A minibinder for an ArsR-type helix-turn-helix protein from Methanobrevibacter

Target, an HTH arsR-type domain-containing protein, or possibly one domain of it: MEEELIEVISIVQSSENIEKILNYLENRIKTPTKIAKALNLSQANVSRTLKKLMKYGLVEILNPSVKVGRLYTITDLGKKALYYAKK

Starting binder, 85 residues: MSDLEEVREVIKKAKEYARNKGDNSATEELKSFARKLEKESENPEVRRTARVSIWMAENLEDDFDDEGAEGLIEMMEDLEKMLQQ

Here is the predicted structure of the unmutated complex.
């Protein structure tokens, strides 16, 4: 198991909110507002969490050029981290 | 109608869609145009922008929100700029 993968599994296991957001995005592409609404989390919490997830390469923005309405999707690394974090 | 003329018409309709809070079928015309570009354009950035626009339109059809509509218009305006080049 790669060192990068081990680190990100640890990150997912460190926070229930990270696990919730990644699980929600596993089969969905959503804006932060819709993520917050669906998971009953504050927009500040979701924004902060998504920023961290982007830092570690677990999510990405599909339309980064727009000022509003940015869509987040889980990456392949994010899917792997989520899968192993649940084991 | 040229692709440039068509994208301008689509932008006009997307603005109406945003004003009407999603109460029309503008996203179907947008998706039809975007699928054509995704299939036919030789410019990879045009193809990618078109594909993402389809996902944005689908997100709005599922659950309309003002920010999503504004972002879709912005994305289509970016597509217009690419088609002018």
């Amino acid at each position: 198991m790669e060192e990068e993968l081990i680190e990100v599994i640890s990150i997912v296991q460190s926070s229930e909110n990270i696990e919730k957001i990644l699980n929600y995005l596993e089969n969905r592409i959503k804006t932060p507002t819709k993520i917050a609404k669906a998971l009953n989390l504050s927009q500040a919490n979701v924004s902060r969490t998504l920023k961290k997830l982007m830092k570690y390469g677990l999510v990405e923005i599909l339309n980064p050029s727009v000022k509003v309405g940015r869509l987040y999707t889980i990456t392949d690394l994010g899917k792997k981290a989520l899968y192993y974090a649940k084991k | 109608m040229s692709d440039l003329e068509e994208v301008r018409e689509v932008i006009k309709k997307a603005k109406e869609y945003a004003r009407n809070k999603g109460d029309n079928s503008a996203t179907e015309e947008l998706k039809s145009f975007a699928r054509k570009l995704e299939k036919e354009s030789e410019n990879p950035e045009v193809r990618r922008t078109a594909r993402v626009s389809i996902w944005m339109a689908e997100n709005l059809e599922d659950d309309f929100d003002d920010e999503g509509a504004e972002g879709l218009i912005e994305m289509m305006e970016d597509l217009e700029k690419m088609l002018q080049q």

The site lay mostly on two loop regions of the target. One, Ile29 to Thr31, led into a helix bearing Thr33, Lys34 and Lys37. The other ran from Leu62 to Leu71. The binder faced them with its third and fourth helices and the loop between. Every structure and outcome described here was computed, and nothing was measured.

Trial 1. The substitution of binder arginine 48 to valine lowered predicted affinity. From the third helix, Arg48 had donated a hydrogen bond to the backbone of target Leu62. Valine is short and has no side-chain donor, which probably explained the loss, although the variant could not be placed on the target with confidence. The starting design was kept.

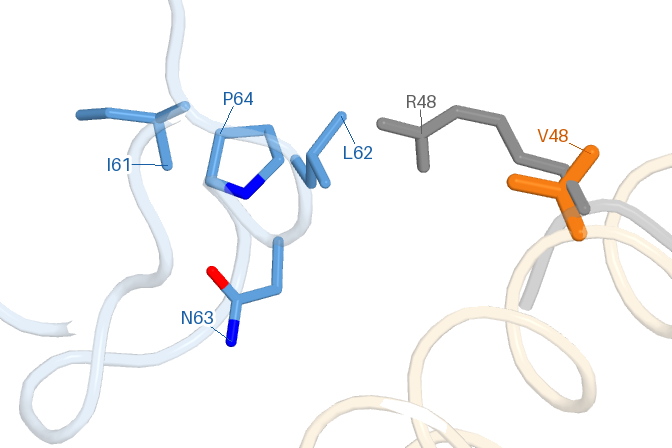
Arginine 48 to valine near target Leu62 and Asn63, with the old side chain gray, the new one orange and target residues blue. Each close-up shows one of several predicted models, with close polar atoms joined by dashes; the description keeps to bonds found in a majority of the models.

Trial 2. Binder arginine 48 to lysine, together with aspartate 62 to phenylalanine, was inferior by the score and was not kept. No reliable complex emerged. Lysine retains the charge of Arg48 but lacks the reach and multiple donor groups of its guanidinium, so it may have missed the backbone of target Leu62. Phenylalanine could not replace the salt bridge from binder Asp62 to target Lys30. Either substitution might have been responsible.

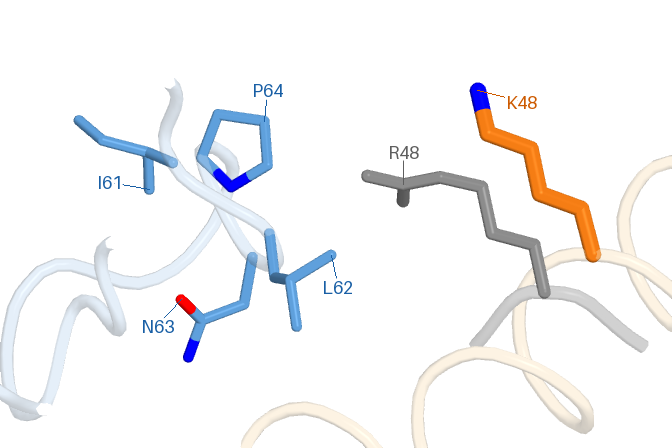
Arginine 48 to lysine, shown with target Ile61, Leu62, Asn63 and Pro64.

Trial 3. With binder glycine 68 changed to tyrosine, computed binding went down, and the starting design stood. Gly68, in the fourth helix, had only grazed target Gly69. The variant's position on the target was uncertain, but a plausible reading was that the two backbones approached too closely to admit an aromatic ring.

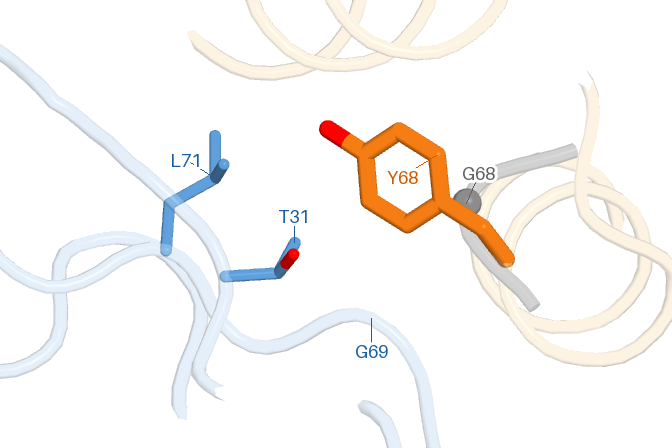
Glycine 68 to tyrosine, shown with target Thr31, Gly69 and Leu71.

Trial 4. Binder tryptophan 55 to phenylalanine and methionine 75 to valine left predicted affinity about level, and neither was adopted. Phe55 lay against target Ile29 and Leu62 as tryptophan had, suggesting that a smaller ring could cover this nonpolar patch. Val75 only brushed target Val66, whereas methionine had rested on both Val66 and Asn63. Elsewhere, binder Met56 traded target Asn63 for Gly69, and binder Asn59 gained contact with Lys30 and a hydrogen bond to the Thr31 backbone. These gains and losses may have offset one another.

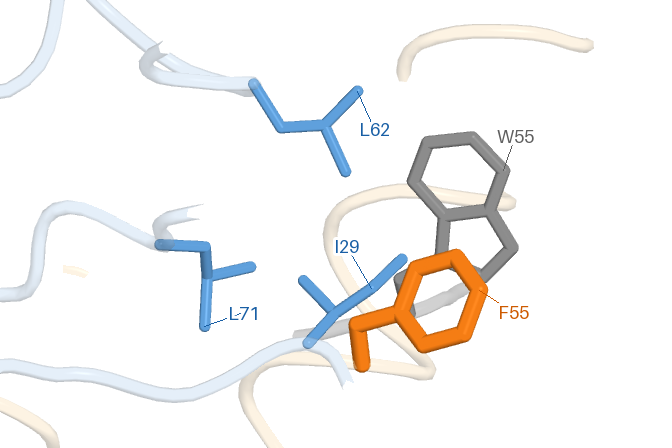
Tryptophan 55 to phenylalanine, shown with target Ile29, Leu62 and Leu71.

Trial 5. Binder glycine 71 to valine and glutamate 74 to alanine were together expected to hurt binding, and were discarded. In the fourth helix, Gly71 had lightly touched target Val66 and Val68, while Glu74 had lain along Val66 and Lys67 and hydrogen-bonded to the Lys67 backbone. The variant had no dependable binding geometry. Valine may have crowded the target loop, and alanine could not supply the side-chain hydrogen bond.

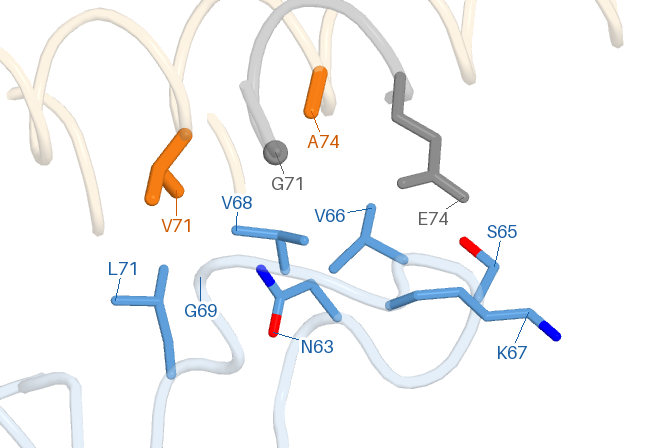
Glycine 71 to valine and glutamate 74 to alanine, beside the target loop containing Val66, Lys67 and Val68.

Trial 6. Binder aspartate 23 to serine and glutamate 67 to aspartate brought a predicted gain, and the variant became the best design so far. Loop position 23 made no persistent target contact before or after. Glu67, in the fourth helix, had skimmed target Thr33, Val68 and Gly69, and the shorter Asp67 settled against Val68. Binder Asn59 gained contact with target Lys30 and a hydrogen bond to the Thr31 backbone, while Met56 lost Asn63. The same shifts had appeared in trial 4 without benefit, so they did not clearly explain the gain.

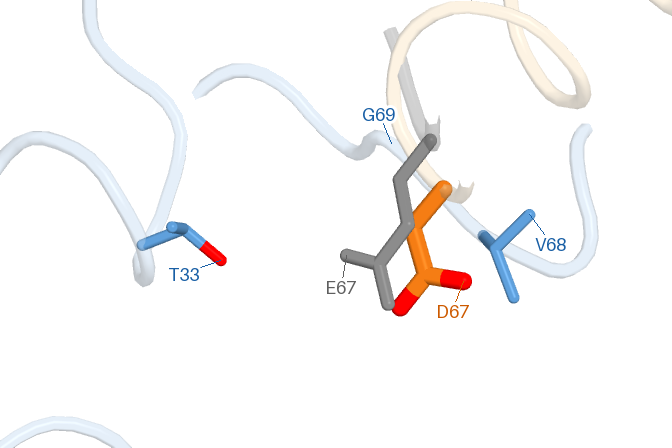
Glutamate 67 to aspartate, shown with target Thr33, Val68 and Gly69.

Trial 7. Predicted affinity fell sharply with binder glycine 71 to glutamate and glutamate 74 to proline, and the design from trial 6 was retained. The model found no convincing complex. Glutamate put bulk and charge where glycine had approached target Val66 and Val68. Proline removed the side chain that had bonded to the Lys67 backbone, and, lacking an amide hydrogen, may also have disrupted the fourth helix.

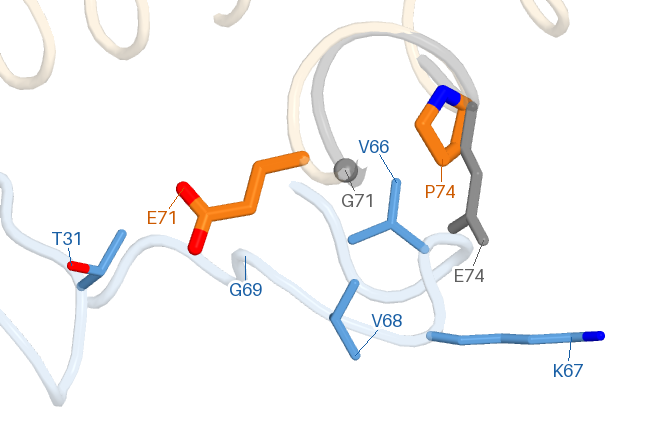
Glutamate 74 to proline and glycine 71 to glutamate, superimposed on the earlier design's pose near target Val66, Lys67 and Val68.

Trial 8. The substitution of binder aspartate 78 to asparagine raised predicted affinity and was carried forward. Both residues hydrogen-bonded from the fourth helix to target Ser65, so the contacts alone did not account for the difference. A neutral amide of the same size may have made the bond at a lower cost in shed water, or eased repulsion on an acidic helix.

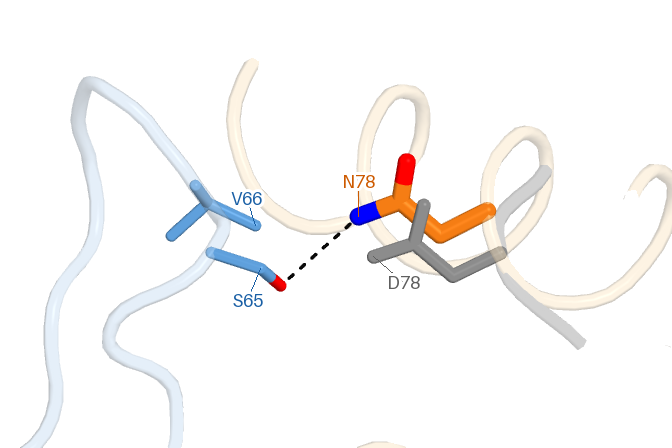
Aspartate 78 to asparagine, shown with target Ser65 and Val66.

Trial 9. Binder aspartate 63 to tyrosine and glutamate 74 to aspartate produced a large predicted loss and were rejected. Asp63, in the connecting loop, had formed a salt bridge with target Lys37, touched Lys34 and hydrogen-bonded to it through the binder's backbone. Tyrosine removed the charge facing these lysines. Asp74 kept its charge but may have been too short to reach the backbone of target Lys67. The new contacts could not be reliably modelled, and the two effects were not separated.

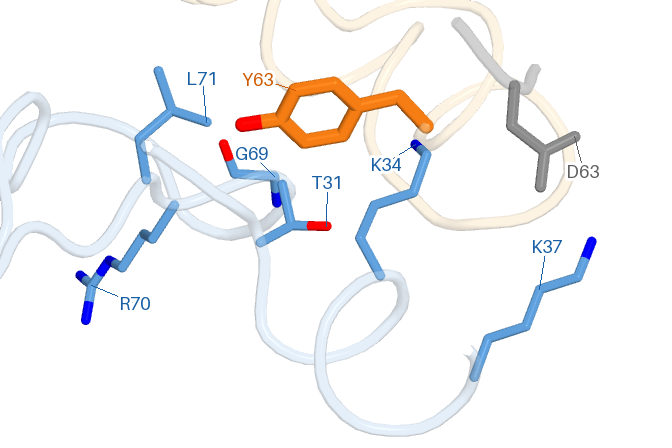
Aspartate 63 to tyrosine, overlaid on the earlier design's pose near target Lys34 and Lys37.

Trial 10. With binder valine 52 to isoleucine and methionine 56 to leucine, computed binding went up, and both entered the best design so far. These third-helix positions kept their partners, Ile52 resting on target Leu62 and Asn63, and Leu56 on Leu71. Binder Asp63 lost its packing against Lys34 but kept its polar bonds. Isoleucine's extra carbon may have filled the interface better, and leucine has less flexibility to lose than methionine, but neither substitution was tested alone.

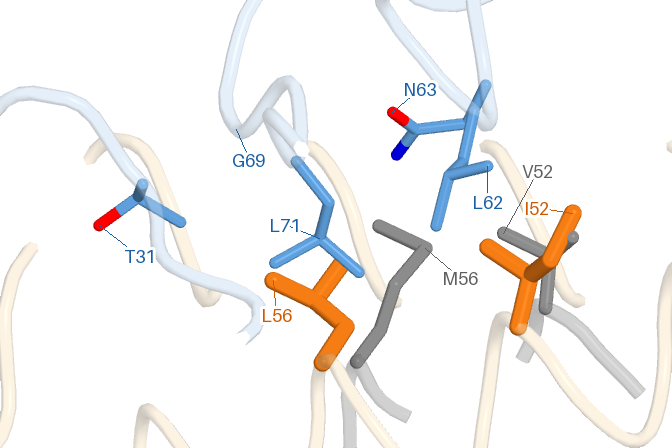
Valine 52 to isoleucine and methionine 56 to leucine, shown with target Leu62, Asn63 and Leu71.

Trial 11. Binder tryptophan 55 to glutamine and phenylalanine 64 to methionine were far inferior by the score, and both were dropped. The variant found no well-defined place on the target. Glutamine offered a polar amide to target Ile29 and Leu62, which either aromatic ring had been able to cover. Phe64, in the connecting loop, had made only glancing contact with target Lys34, so any harm from replacing it was more likely indirect.

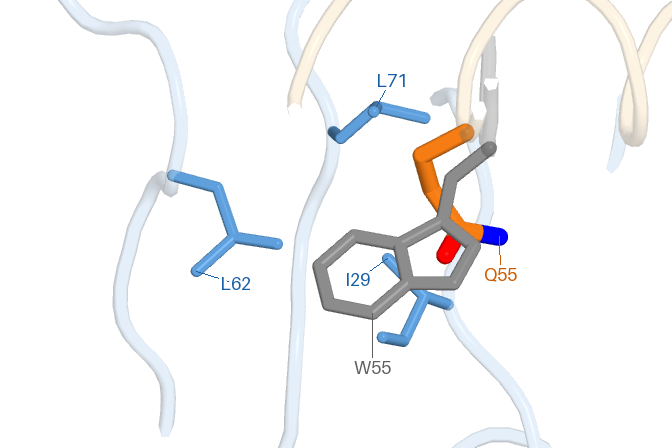
Tryptophan 55 to glutamine, shown with target Ile29, Leu62 and Leu71.

Trial 12. Returning binder aspartate 67 to glutamate left computed binding essentially unchanged, and aspartate was kept. Both side chains lay against target Val68. The position thus appeared to accept either length of acid in this design, which cautioned against crediting the gain in trial 6 to Asp67 alone.

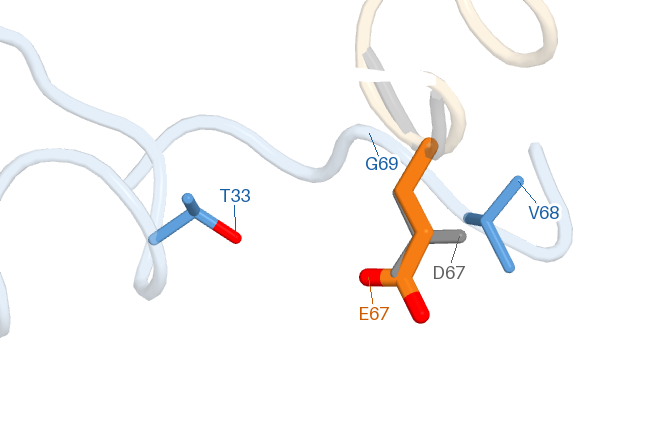
Aspartate 67 to glutamate, shown with target Thr33, Val68 and Gly69.

Trial 13. Binder leucine 56 to glutamine and asparagine 59 to glutamine caused a steep fall in predicted affinity and were not retained. Gln56 still touched target Leu71 and added a hydrogen bond to the Gly69 backbone. Asn59 had bonded to the backbones of target Ile29 and Thr31 and rested on Lys30 and Lys34, whereas the longer Gln59 bonded to Lys34 and lay against Leu71. Binder Asp63 and Asp65 gained packing on Lys34, and Met75 lost Val66. The new contacts apparently did not make up for leaving the Ile29 to Thr31 backbone, for placing a polar group against Leu71, or for both.

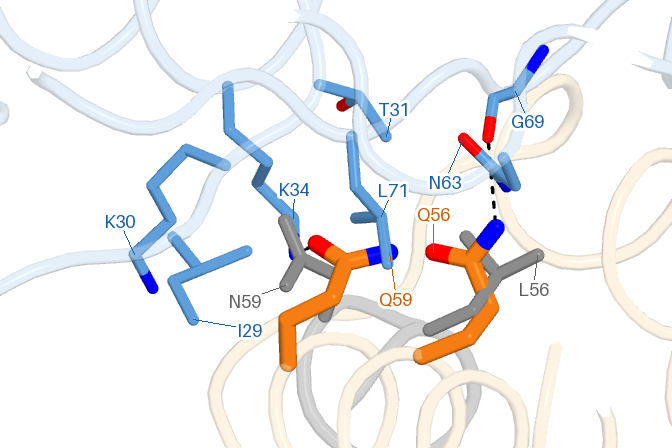
Asparagine 59 to glutamine and leucine 56 to glutamine, shown with target Ile29, Thr31, Lys34, Gly69 and Leu71.

Trial 14. Binder phenylalanine 64 to methionine, combined with aspartate 67 to glutamate, was expected to hurt binding severely, and the best design so far stood. No trustworthy complex was obtained. Glu67 alone had been neutral in the same design in trial 12, which pointed to position 64. Its slight contact with target Lys34 hardly explained so large an effect. The ring may instead have supported the binder loop that presented Asp63 and Asp65 to the target's lysines.

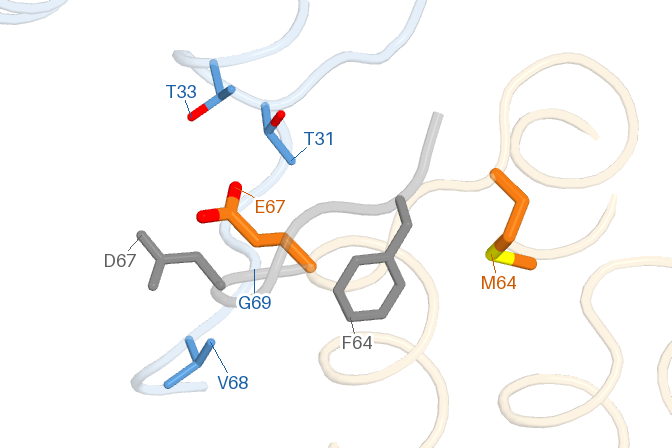
Aspartate 67 to glutamate and phenylalanine 64 to methionine, shown with target Thr31, Thr33, Val68 and Gly69.

Trial 15. Computed binding went far down with binder lysine 13 to tyrosine and tryptophan 55 to glutamine, and neither was kept. The variant's placement was unresolved. Lys13, in the first helix, had made no lasting contact with the target, so uncovering target Ile29 and Leu62 was the likelier cause. An effect of Tyr13 on the binder's fold could not be excluded.

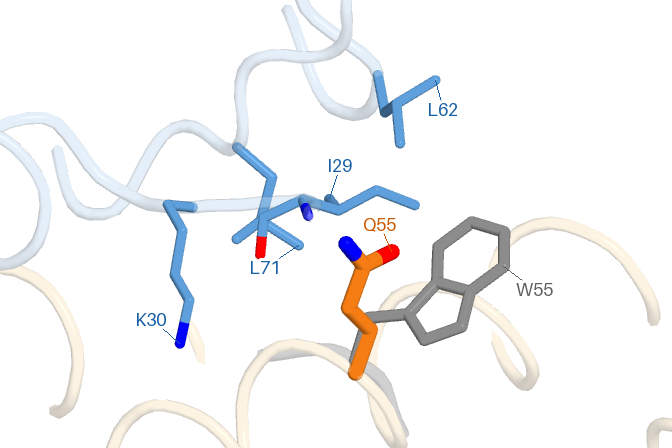
Tryptophan 55 to glutamine, superimposed on the earlier design's pose near target Ile29, Lys30, Leu62 and Leu71.

Trial 16. Binder aspartate 63 to asparagine and asparagine 78 to arginine gave a large predicted loss and were set aside. Asn63 hydrogen-bonded to target Lys34 and touched Lys37, but the salt bridge to Lys37 was gone. So were those from binder Asp62 to Lys30 and from Asp65 to Lys34. Arg78 kept the bond to target Ser65 and lay against it, and binder Asn59 added contacts with Thr31 and Lys34. The lost ion pairs were a plausible cause, and both substitutions made the binder less negative toward a lysine-rich site.

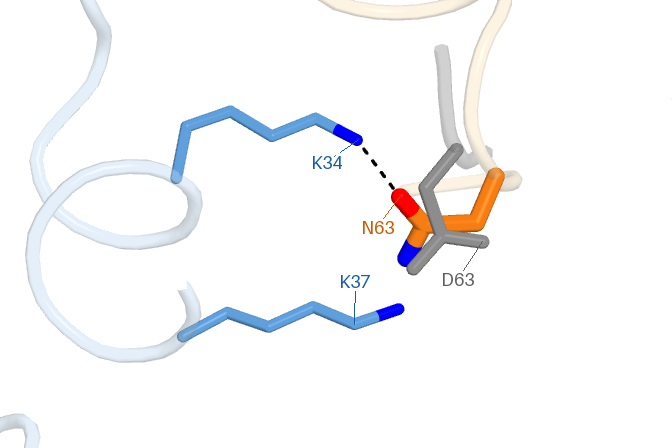
Aspartate 63 to asparagine, shown with target Lys34 and Lys37.

The best design overall was that of trial 10, with Ser23, Ile52, Leu56, Asp67 and Asn78 in place of the starting residues. It was far superior to the start by the score, and its interface was modelled with confidence.

Final binder: MSDLEEVREVIKKAKEYARNKGSNSATEELKSFARKLEKESENPEVRRTARISIWLAENLEDDFDDDGAEGLIEMMENLEKMLQQ

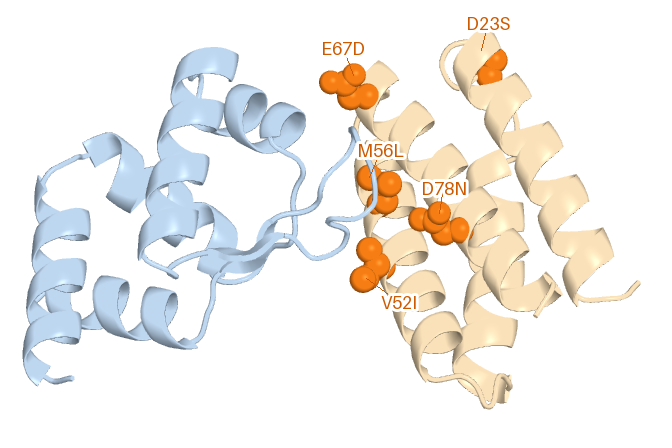
The whole final complex, with the target pale blue, the binder pale orange and the side chains that differed from the start as orange spheres.

The predictions favored a binder that covered the target's nonpolar side chains, with an aromatic ring at position 55 over Ile29 and Leu62, and aliphatic residues at 52 and 56 against Leu62, Asn63 and Leu71. Around this patch, they favored polar side chains of the proper reach to meet the target's loop backbone: binder Arg48 for Leu62, Asn59 for Ile29 and Thr31, and Glu74 for Lys67. Binder aspartates 62, 63 and 65 paired with target Lys30, Lys37 and Lys34, respectively. Along the fourth helix, either acid served at 67 beside target Val68, Glu70 also lay on Val68, Met75 covered Asn63 and Val66, and asparagine was preferred to aspartate at 78 opposite Ser65.

The predictions disfavored shortening Arg48, adding bulk at binder Gly68 and replacing Phe64 with methionine, even though the last two residues scarcely touched the target. On the weaker evidence of paired substitutions, they also argued against enlarging Gly71, placing glutamine at 55, 56 or 59, shortening Glu74, and removing the negative charges that faced the target's lysines.